# Designing a minibinder against Replication factor A3

The binder covers a mixed surface on Replication factor A3 from Tremellomycetes. Strands display both charged and hydrophobic side chains, a helix offers a patch rich in leucine, and loops expose backbone groups available for hydrogen bonding.

Target sequence: MSRLGPEPRINSRLLSQFKGQTVRLTVKVVKLNGDTATVEASDGGPIGVVLPRDIHIEDPFVELIALVKDDLSVRALTNINLGKNIDMKAVDALVTLSNSSKGVGVLC

Starting binder, 66 residues: DLNRKVEKVAELIKKEMPGVEDVEILPARIIHVKGPRIEIFFRLNMLGKGIYVIVPIPKATVEKIQ

A model of the two together, with the target as the first chain:
Amino acid sequence: MSRLGPEPRINSRLLSQFKGQTVRLTVKVVKLNGDTATVEASDGGPIGVVLPRDIHIEDPFVELIALVKDDLSVRALTNINLGKNIDMKAVDALVTLSNSSKGVGVLC
Amino acid sequence: DLNRKVEKVAELIKKEMPGVEDVEILPARIIHVKGPRIEIFFRLNMLGKGIYVIVPIPKATVEKIQ
Repeated sequence: MSRLGPEPRINSRLLSQFKGQTVRLTVKVVKLNGDTATVEASDGGPIGVVLPRDIHIEDPFVELIALVKDDLSVRALTNINLGKNIDMKAVDALVTLSNSSKGVGVLC
Repeated sequence: DLNRKVEKVAELIKKEMPGVEDVEILPARIIHVKGPRIEIFFRLNMLGKGIYVIVPIPKATVEKIQ
């Protein structure tokens, strides 16, 4: 098993299953407050985000690679700016596929 | 190899995600997650919108290319 293996692609309903793990989340930015943010996952659920100072969110939609904390907020490790025109229902379908037997080892 | 990985991703998406009209393979980027790694961006085009699927290239595959 790779030490640098791909992070699972999740949504807000899956957070509790991934406590202590690094995950991949596509989110809509709702609110930015300096070193924190509130975002909306692909299933519509709100997630609190801790933003280390080297993380620069510049678009309404971003992909986060983040550590899931015990309180189900996440600490961002990196972000990828995705622009303005993202179909979050399609993102959620991708999450489901990624976690299915067909997607494991392909999408992550 | 890299081509096989790209084909697997594209084929899976086309088979399993209804409403995807086209899958574009974009240039890979360096992403910094506990150090640098290379990830391939796929743009999935749908009716007037889309998503990005960003897939890490395995380290063994990167070493073979270099």

The binder's first helix lies against the target's C-terminal region, while its strands and loops cover the rest of the site. Each new design is built from the working design, meaning the best so far, and compared with it. All structures and effects on binding here are computed, and none has been tested experimentally.

1. Problem: What do R37W and Y52K do to the binder's affinity for the target? Solution: They sharply lower predicted affinity. In the starting binder, Arg37 forms a salt bridge with target Glu7, and Tyr52 rests against target Leu82 and Ile86. The variant cannot be placed reliably, so its contacts are unknown. Losing either the charge pair or the aromatic packing could be costly, and the starting design stays.

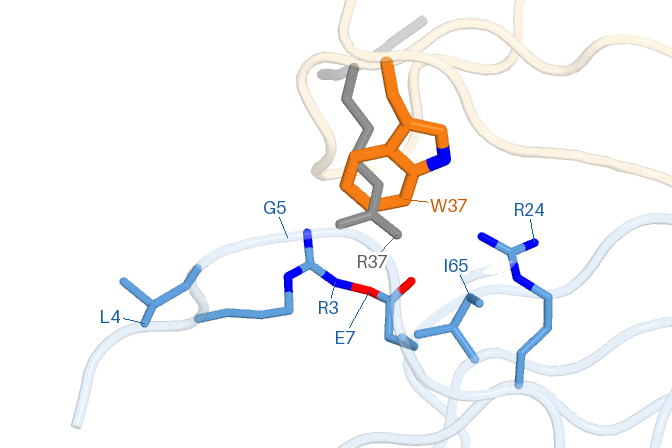
R37W, with the old side chain in gray, the new one in orange, and target residues including Glu7, Arg24 and Ile65 in blue. Throughout, dashed lines are the polar contacts of just the one model drawn; a bond that most other predictions lack is treated as absent in the text.

2. Problem: How would you describe the impact of K15S and L47K on binding? Solution: Positive, according to the prediction. Neither position, one in the binder's first helix and one in a loop, keeps in contact with the target before or after, so the contacts do not explain the gain. Both changes enter the working design.

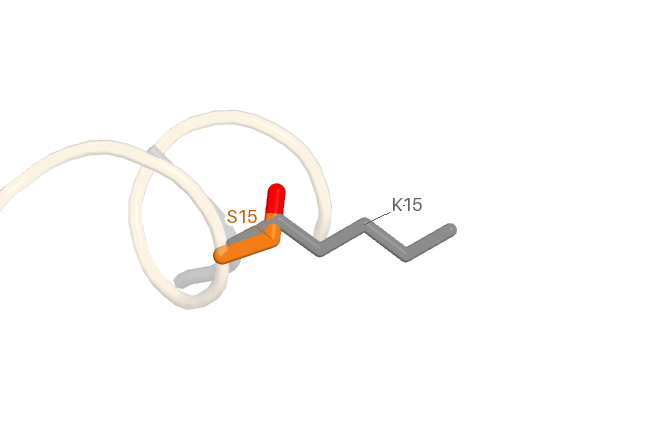
K15S, with no target residue close enough to draw.

3. Problem: Verdict on R37F with K49E? Solution: Predicted to be strongly detrimental. Binder Phe37 gives up the salt bridge to target Glu7 and leans on target Gly5 and Pro6. Binder Lys49 had touched target Asn85 and Asp87, whereas Glu49 keeps only Asn85, adding a hydrogen bond. The backbone hydrogen bond between binder His32 and target Thr78 also goes. The lost charge pair may be responsible, as may placing an acid near Asp87. Neither change is kept.

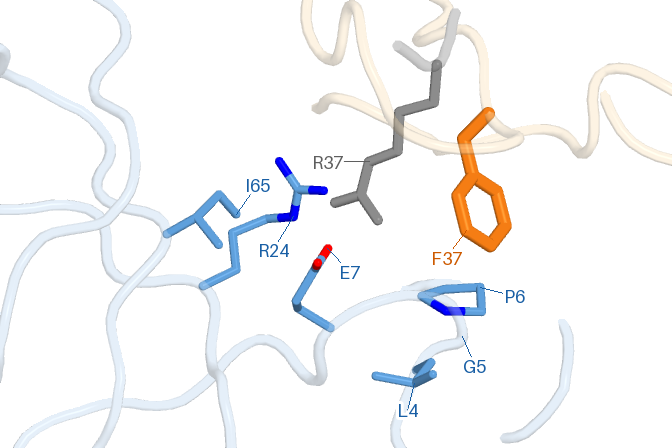
R37F beside target Gly5, Pro6, Glu7 and Arg24.

4. Problem: Would the F42Y variant outcompete the working design for the target? Solution: Plausibly not; they are modeled as evenly matched. Neither ring at this position in the binder's third strand consistently reaches the target. Elsewhere, binder Lys5 loses its hydrogen bond to target Gly105 and binder Met46 leaves target Asp87, at little apparent cost. Phe42 stays.

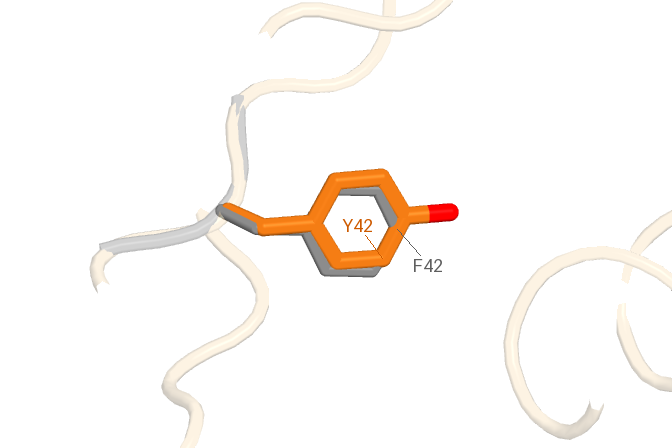
F42Y, with no target residue near enough to appear.

5. Problem: What do L12I and G50S do to affinity? Solution: They are expected to lower it. Binder Leu12 nestles among target Leu97, Lys102, Val106 and Leu107, but Ile12 reaches only Leu97 and Val106. In the binder's loop, Ser50 retains glycine's backbone pairing with target Asp87 and adds pairing with target Asn85. Isoleucine branches closer to the backbone and may fit this helical site less well, though the two changes are not separated. Both are dropped.

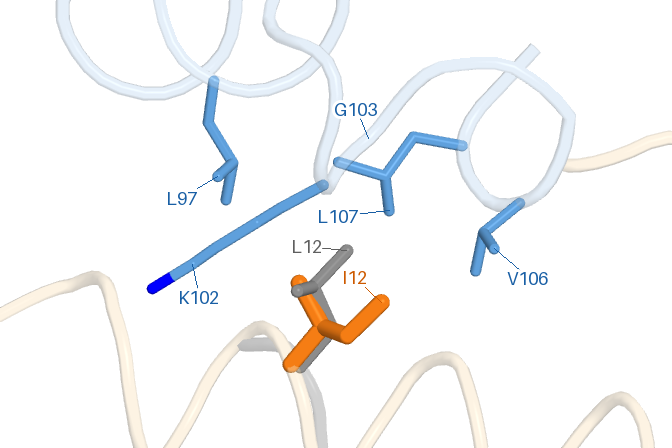
L12I among target Leu97, Lys102, Val106 and Leu107.

6. Problem: How would you describe the impact of E39H? Solution: Strongly negative for predicted binding. Glu39, on the binder's third strand, forms a salt bridge with target Arg24. His39 only grazes target Arg24, Ile65 and Ile80, and binder His32 and Val33 lose contacts too. A mostly neutral histidine is probably a poor substitute for a carboxylate opposite arginine, and Glu39 remains.

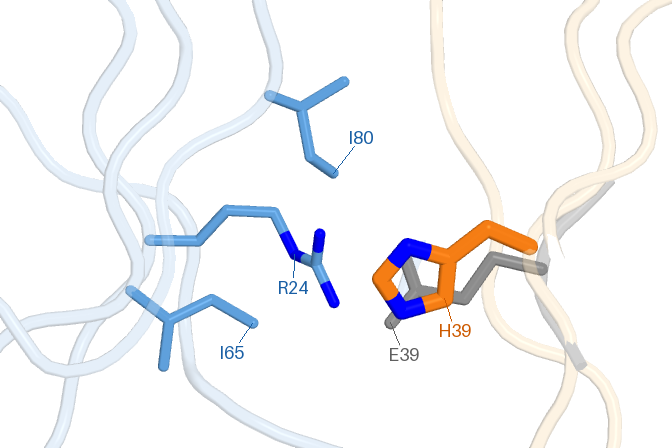
E39H facing target Arg24, Ile65 and Ile80.

7. Problem: Verdict on K5R with V9K? Solution: Highly detrimental in the model. Binder Lys5 donates hydrogen bonds to the backbone of target Gly105 and Val106, while Arg5 finds no lasting partner. Binder Lys9 does bond to the Val106 backbone, where valine made only light contact. However, binder Leu12 leaves target Leu97, and binder Gly50 unpairs from target Asp87. A new charge beside this hydrophobic patch may unsettle the helix. Neither change carries forward.

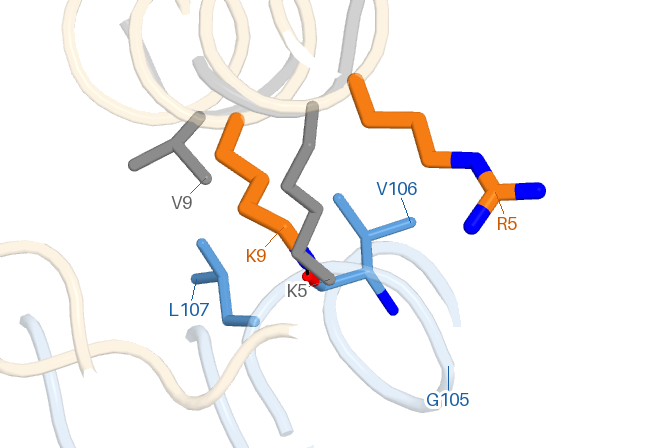
V9K and K5R near target Gly105, Val106 and Leu107.

8. Problem: Would a variant with K5T and G50L outcompete the working design? Solution: No, it is predicted to lose by a wide margin. No dependable bound arrangement emerges, so any explanation is tentative. Threonine may be too short for the bonds that binder Lys5 makes to target Gly105 and Val106, and leucine may strain the loop where binder Gly50 pairs with target Asp87. Both are discarded.

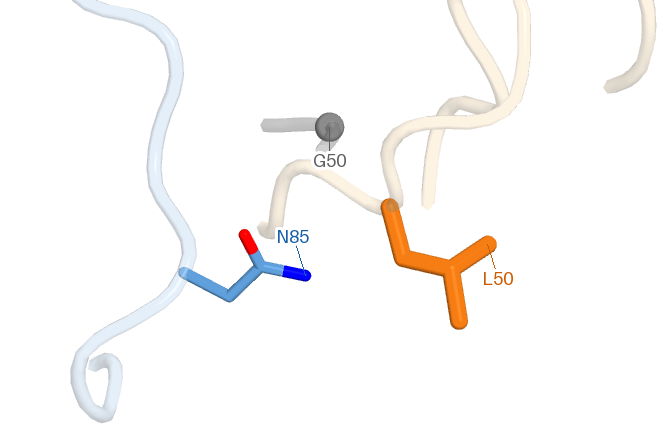
G50L near target Asn85, with the variant laid onto the earlier design's pose.

9. Problem: What does R37W alone do to affinity? Solution: It greatly lowers computed affinity. Binder Trp37 lies against target Leu4, Gly5 and Pro6, and the salt bridge to target Glu7 is gone. As with Phe37, binder His32 loses target Thr78 and binder Val33 loses target Ile65. This isolates position 37 and suggests that aromatic packing cannot replace what arginine provides. Arg37 stays.

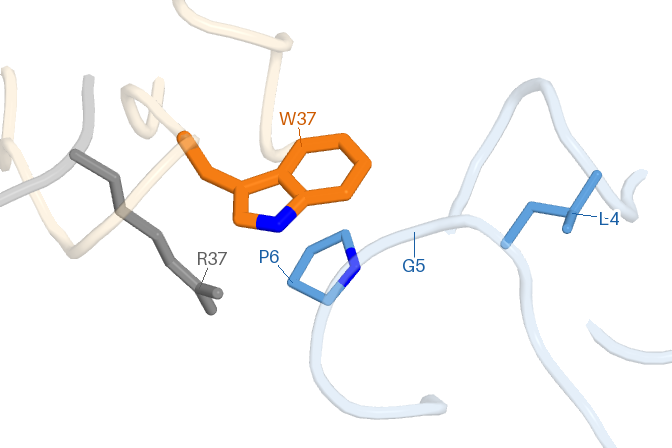
R37W beside target Leu4, Gly5 and Pro6, with the old binder laid onto the new pose.

10. Problem: How would you describe the impact of D22N and I51M? Solution: Positive for modeled binding. Binder position 22 has no regular target partner in either form. Binder Met51 keeps isoleucine's contacts with target Ala90, Val91 and Leu94, but not Asp87. Meanwhile, binder Met17 reaches Ala90 and binder Gly50 adds backbone pairing with target Asn85. Flexible methionine may let the loop settle, though D22N could also contribute. Both join the working design.

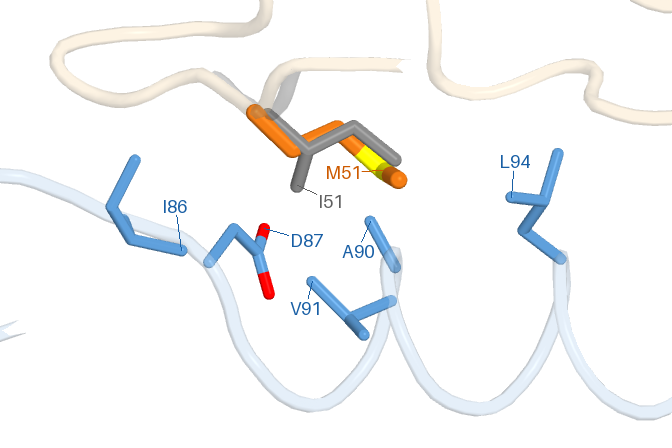
I51M against target Asp87, Ala90, Val91 and Leu94.

11. Problem: Verdict on K8M with L12E? Solution: Detrimental, by prediction. Binder Met8, like the lysine before it, only brushes the target. Binder Glu12 gains a salt bridge with target Arg3 and still touches target Val106, but gives up leucine's contacts with target Leu97, Lys102 and Leu107. The new charge pair apparently fails to repay the lost packing, and neither change is kept.

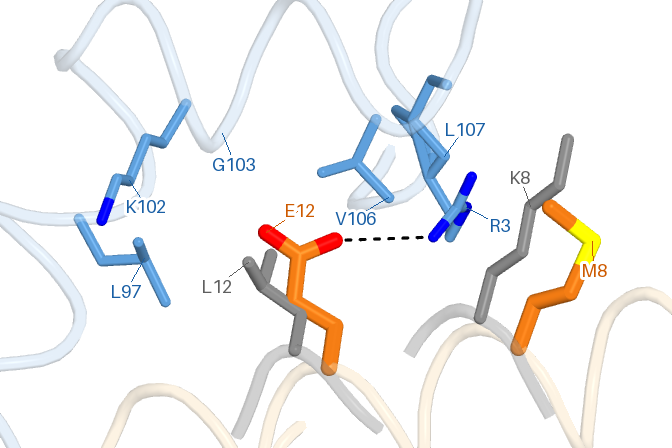
L12E and K8M with target Arg3, Leu97, Lys102, Val106 and Leu107.

12. Problem: Would a variant with G48A and K49R outcompete the working design? Solution: No, it would be expected to lose. Binder Arg49 forms a salt bridge with target Asp87, which lysine had only touched, but binder Ala48 lacks glycine's backbone hydrogen bond to target Asn85. The binder shifts, and its Lys5 lets go of target Gly105 and Val106. The loop may depend on glycine's flexibility, though either change could drive the movement. Both are dropped.

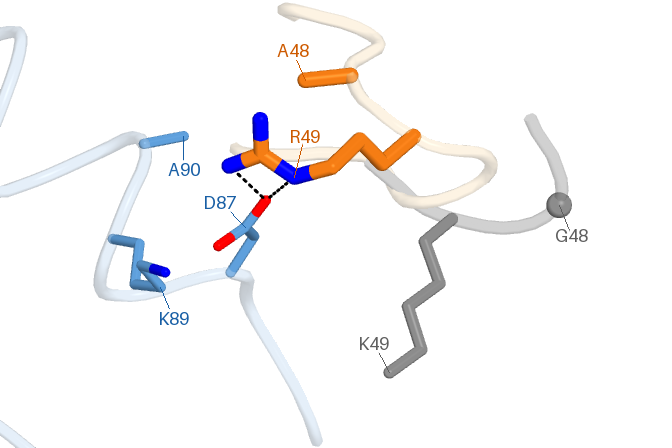
K49R and G48A near target Asp87, Lys89 and Ala90, with the old binder laid onto the new pose.

13. Problem: What do E16M and I54T do to affinity? Solution: They lower it substantially in the prediction. Binder Met16 still lies against target Leu97 and Lys102 but cannot reproduce glutamate's salt bridge to that lysine. Binder Thr54 keeps the backbone hydrogen bond to target Arg9 and trades packing against target Ile80 for hydrogen bonds to target Arg24 and Glu63. Polar groups must shed water to pair up, so these bonds may not offset the losses. The working design stands.

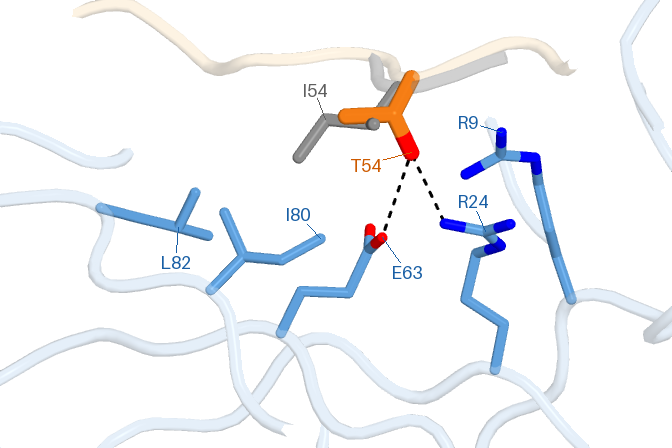
I54T among target Arg9, Arg24, Glu63 and Ile80.

14. Problem: How would you describe the impact of R43M and K49G? Solution: Very negative, as computed. Binder Arg43 had skimmed target Asn85 and Ile86, and binder Lys49 had rested on target Asn85 and Asp87. Neither replacement holds a contact, and binder Met17 and Met46 lose packing as well. Removing positive charge near Asp87 or loosening the loop could explain this. Neither change is retained.

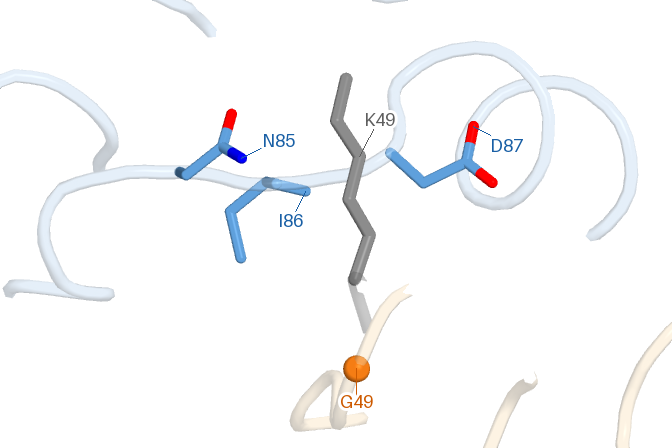
K49G beside target Asn85, Ile86 and Asp87.

15. Problem: Verdict on S15K? Solution: Predicted to be neutral. Neither serine nor the original lysine engages the target from this helical position. That hints that L47K supplied the gain in design 2, although the binder has changed elsewhere since then. Ser15 stays.

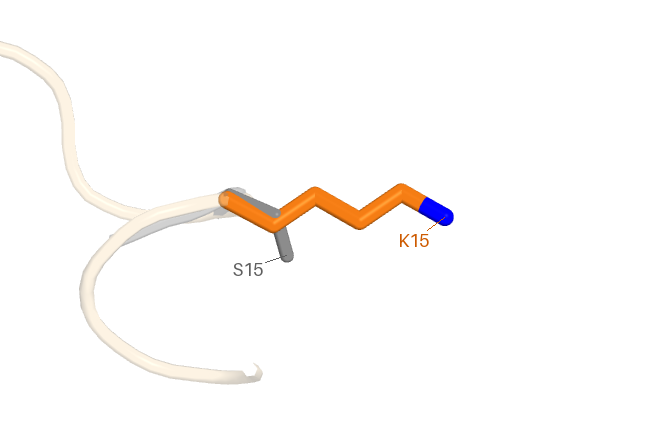
S15K, with no target residue within drawing distance.

16. Problem: Would the M51K variant outcompete the working design? Solution: Yes, and by a large predicted margin. Binder Lys51 leaves methionine's patch of target Ala90, Val91 and Leu94 to lie against target Asp87, a compatible neighbor even without a salt bridge. The binder shifts: its Tyr52 gains hydrogen bonds to the backbone of target Leu82 and Lys84, and its Ile13 meets target Leu107. The rearrangement seems to outweigh losing binder Lys5's hydrogen bonds and binder Leu12's contact with target Leu97. Lys51 enters the working design.

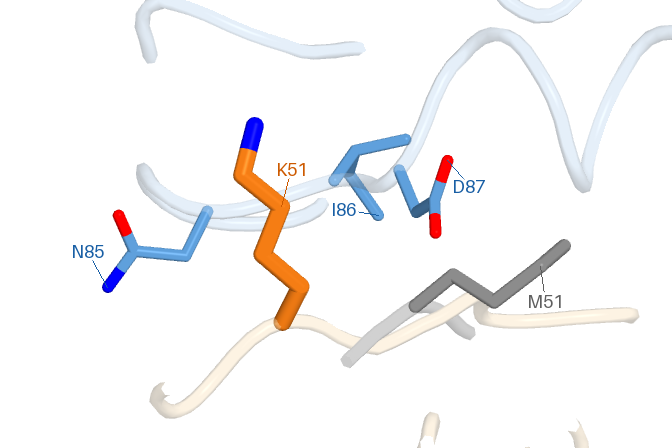
M51K near target Asn85, Ile86 and Asp87, with the old binder laid onto the new pose.

17. Problem: What does E39D do to affinity? Solution: Nothing meaningful; predicted affinity holds steady. Binder Asp39 is shorter than glutamate but preserves the salt bridge with target Arg24. Together with E39H, this suggests that charge matters more than length here. The working design keeps Glu39.

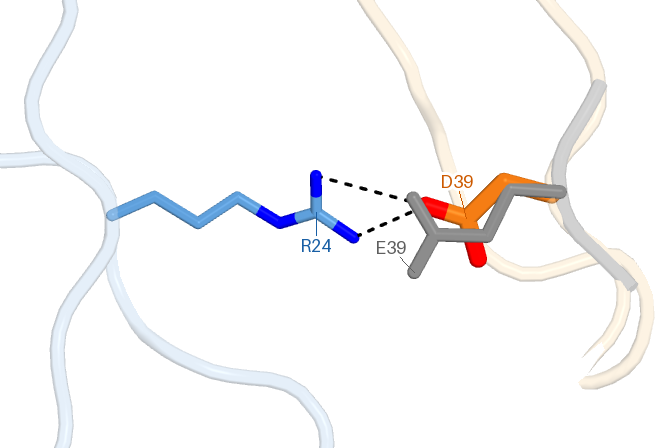
E39D opposite target Arg24.

18. Problem: How would you describe the impact of E39G and K51L? Solution: Severely negative in the model. Binder Gly39 cannot pair with target Arg24, and binder Leu51 moves from target Asp87 to target Ala90 and Val91. As the binder repositions, its Leu12 regains target Leu97 and Leu107, but its Phe41 loses target Ile80. Each change removes a feature favored earlier, so both may contribute. Neither is kept.

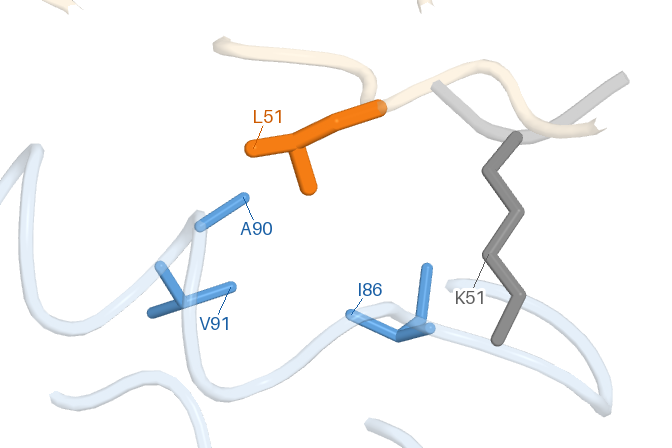
K51L near target Ile86, Ala90 and Val91, with the old binder laid onto the new pose.

The best overall is design 16, which carries K15S, D22N, L47K and I51K relative to the start. It is predicted to bind far better than the starting binder, and its interface is modeled with confidence.

Final sequence: DLNRKVEKVAELIKSEMPGVENVEILPARIIHVKGPRIEIFFRLNMKGKGKYVIVPIPKATVEKIQ

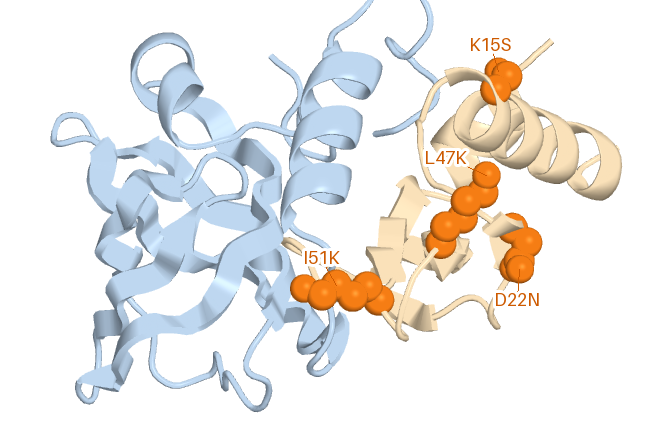
The final complex, with the target in pale blue, the binder in pale orange, and side chains that differ from the start as orange spheres.

So what does this target want from a binder? The predictions favor complementary charges, most clearly binder Arg37 opposite target Glu7 and an acid at binder position 39 opposite target Arg24. Binder Glu16 also pairs with target Lys102, though it is never changed alone.

They also favor Lys51 beside target Asp87, with the binder's fourth strand realigned. In that arrangement, binder Tyr52 takes over the backbone pairing with target Asn85 and Asp87. The target helix stays covered by hydrophobic side chains, namely binder Met17, Val53 and Val55. Binder Ile31, Val33 and Phe41 cover the target's strands around Ile65 and Ile80, while binder Leu12 and Ile13 meet target Val106 and Leu107.

The predictions argue against aromatic residues at binder position 37 and against removing the acid at 39. Less certainly, since these changes come in pairs, they discourage replacing binder Lys5 or Leu12 in the earlier pose, or altering the binder's Gly48, Lys49 and Gly50 loop. A new salt bridge or hydrogen bond is no guarantee of better predicted binding when established contacts are lost along the way.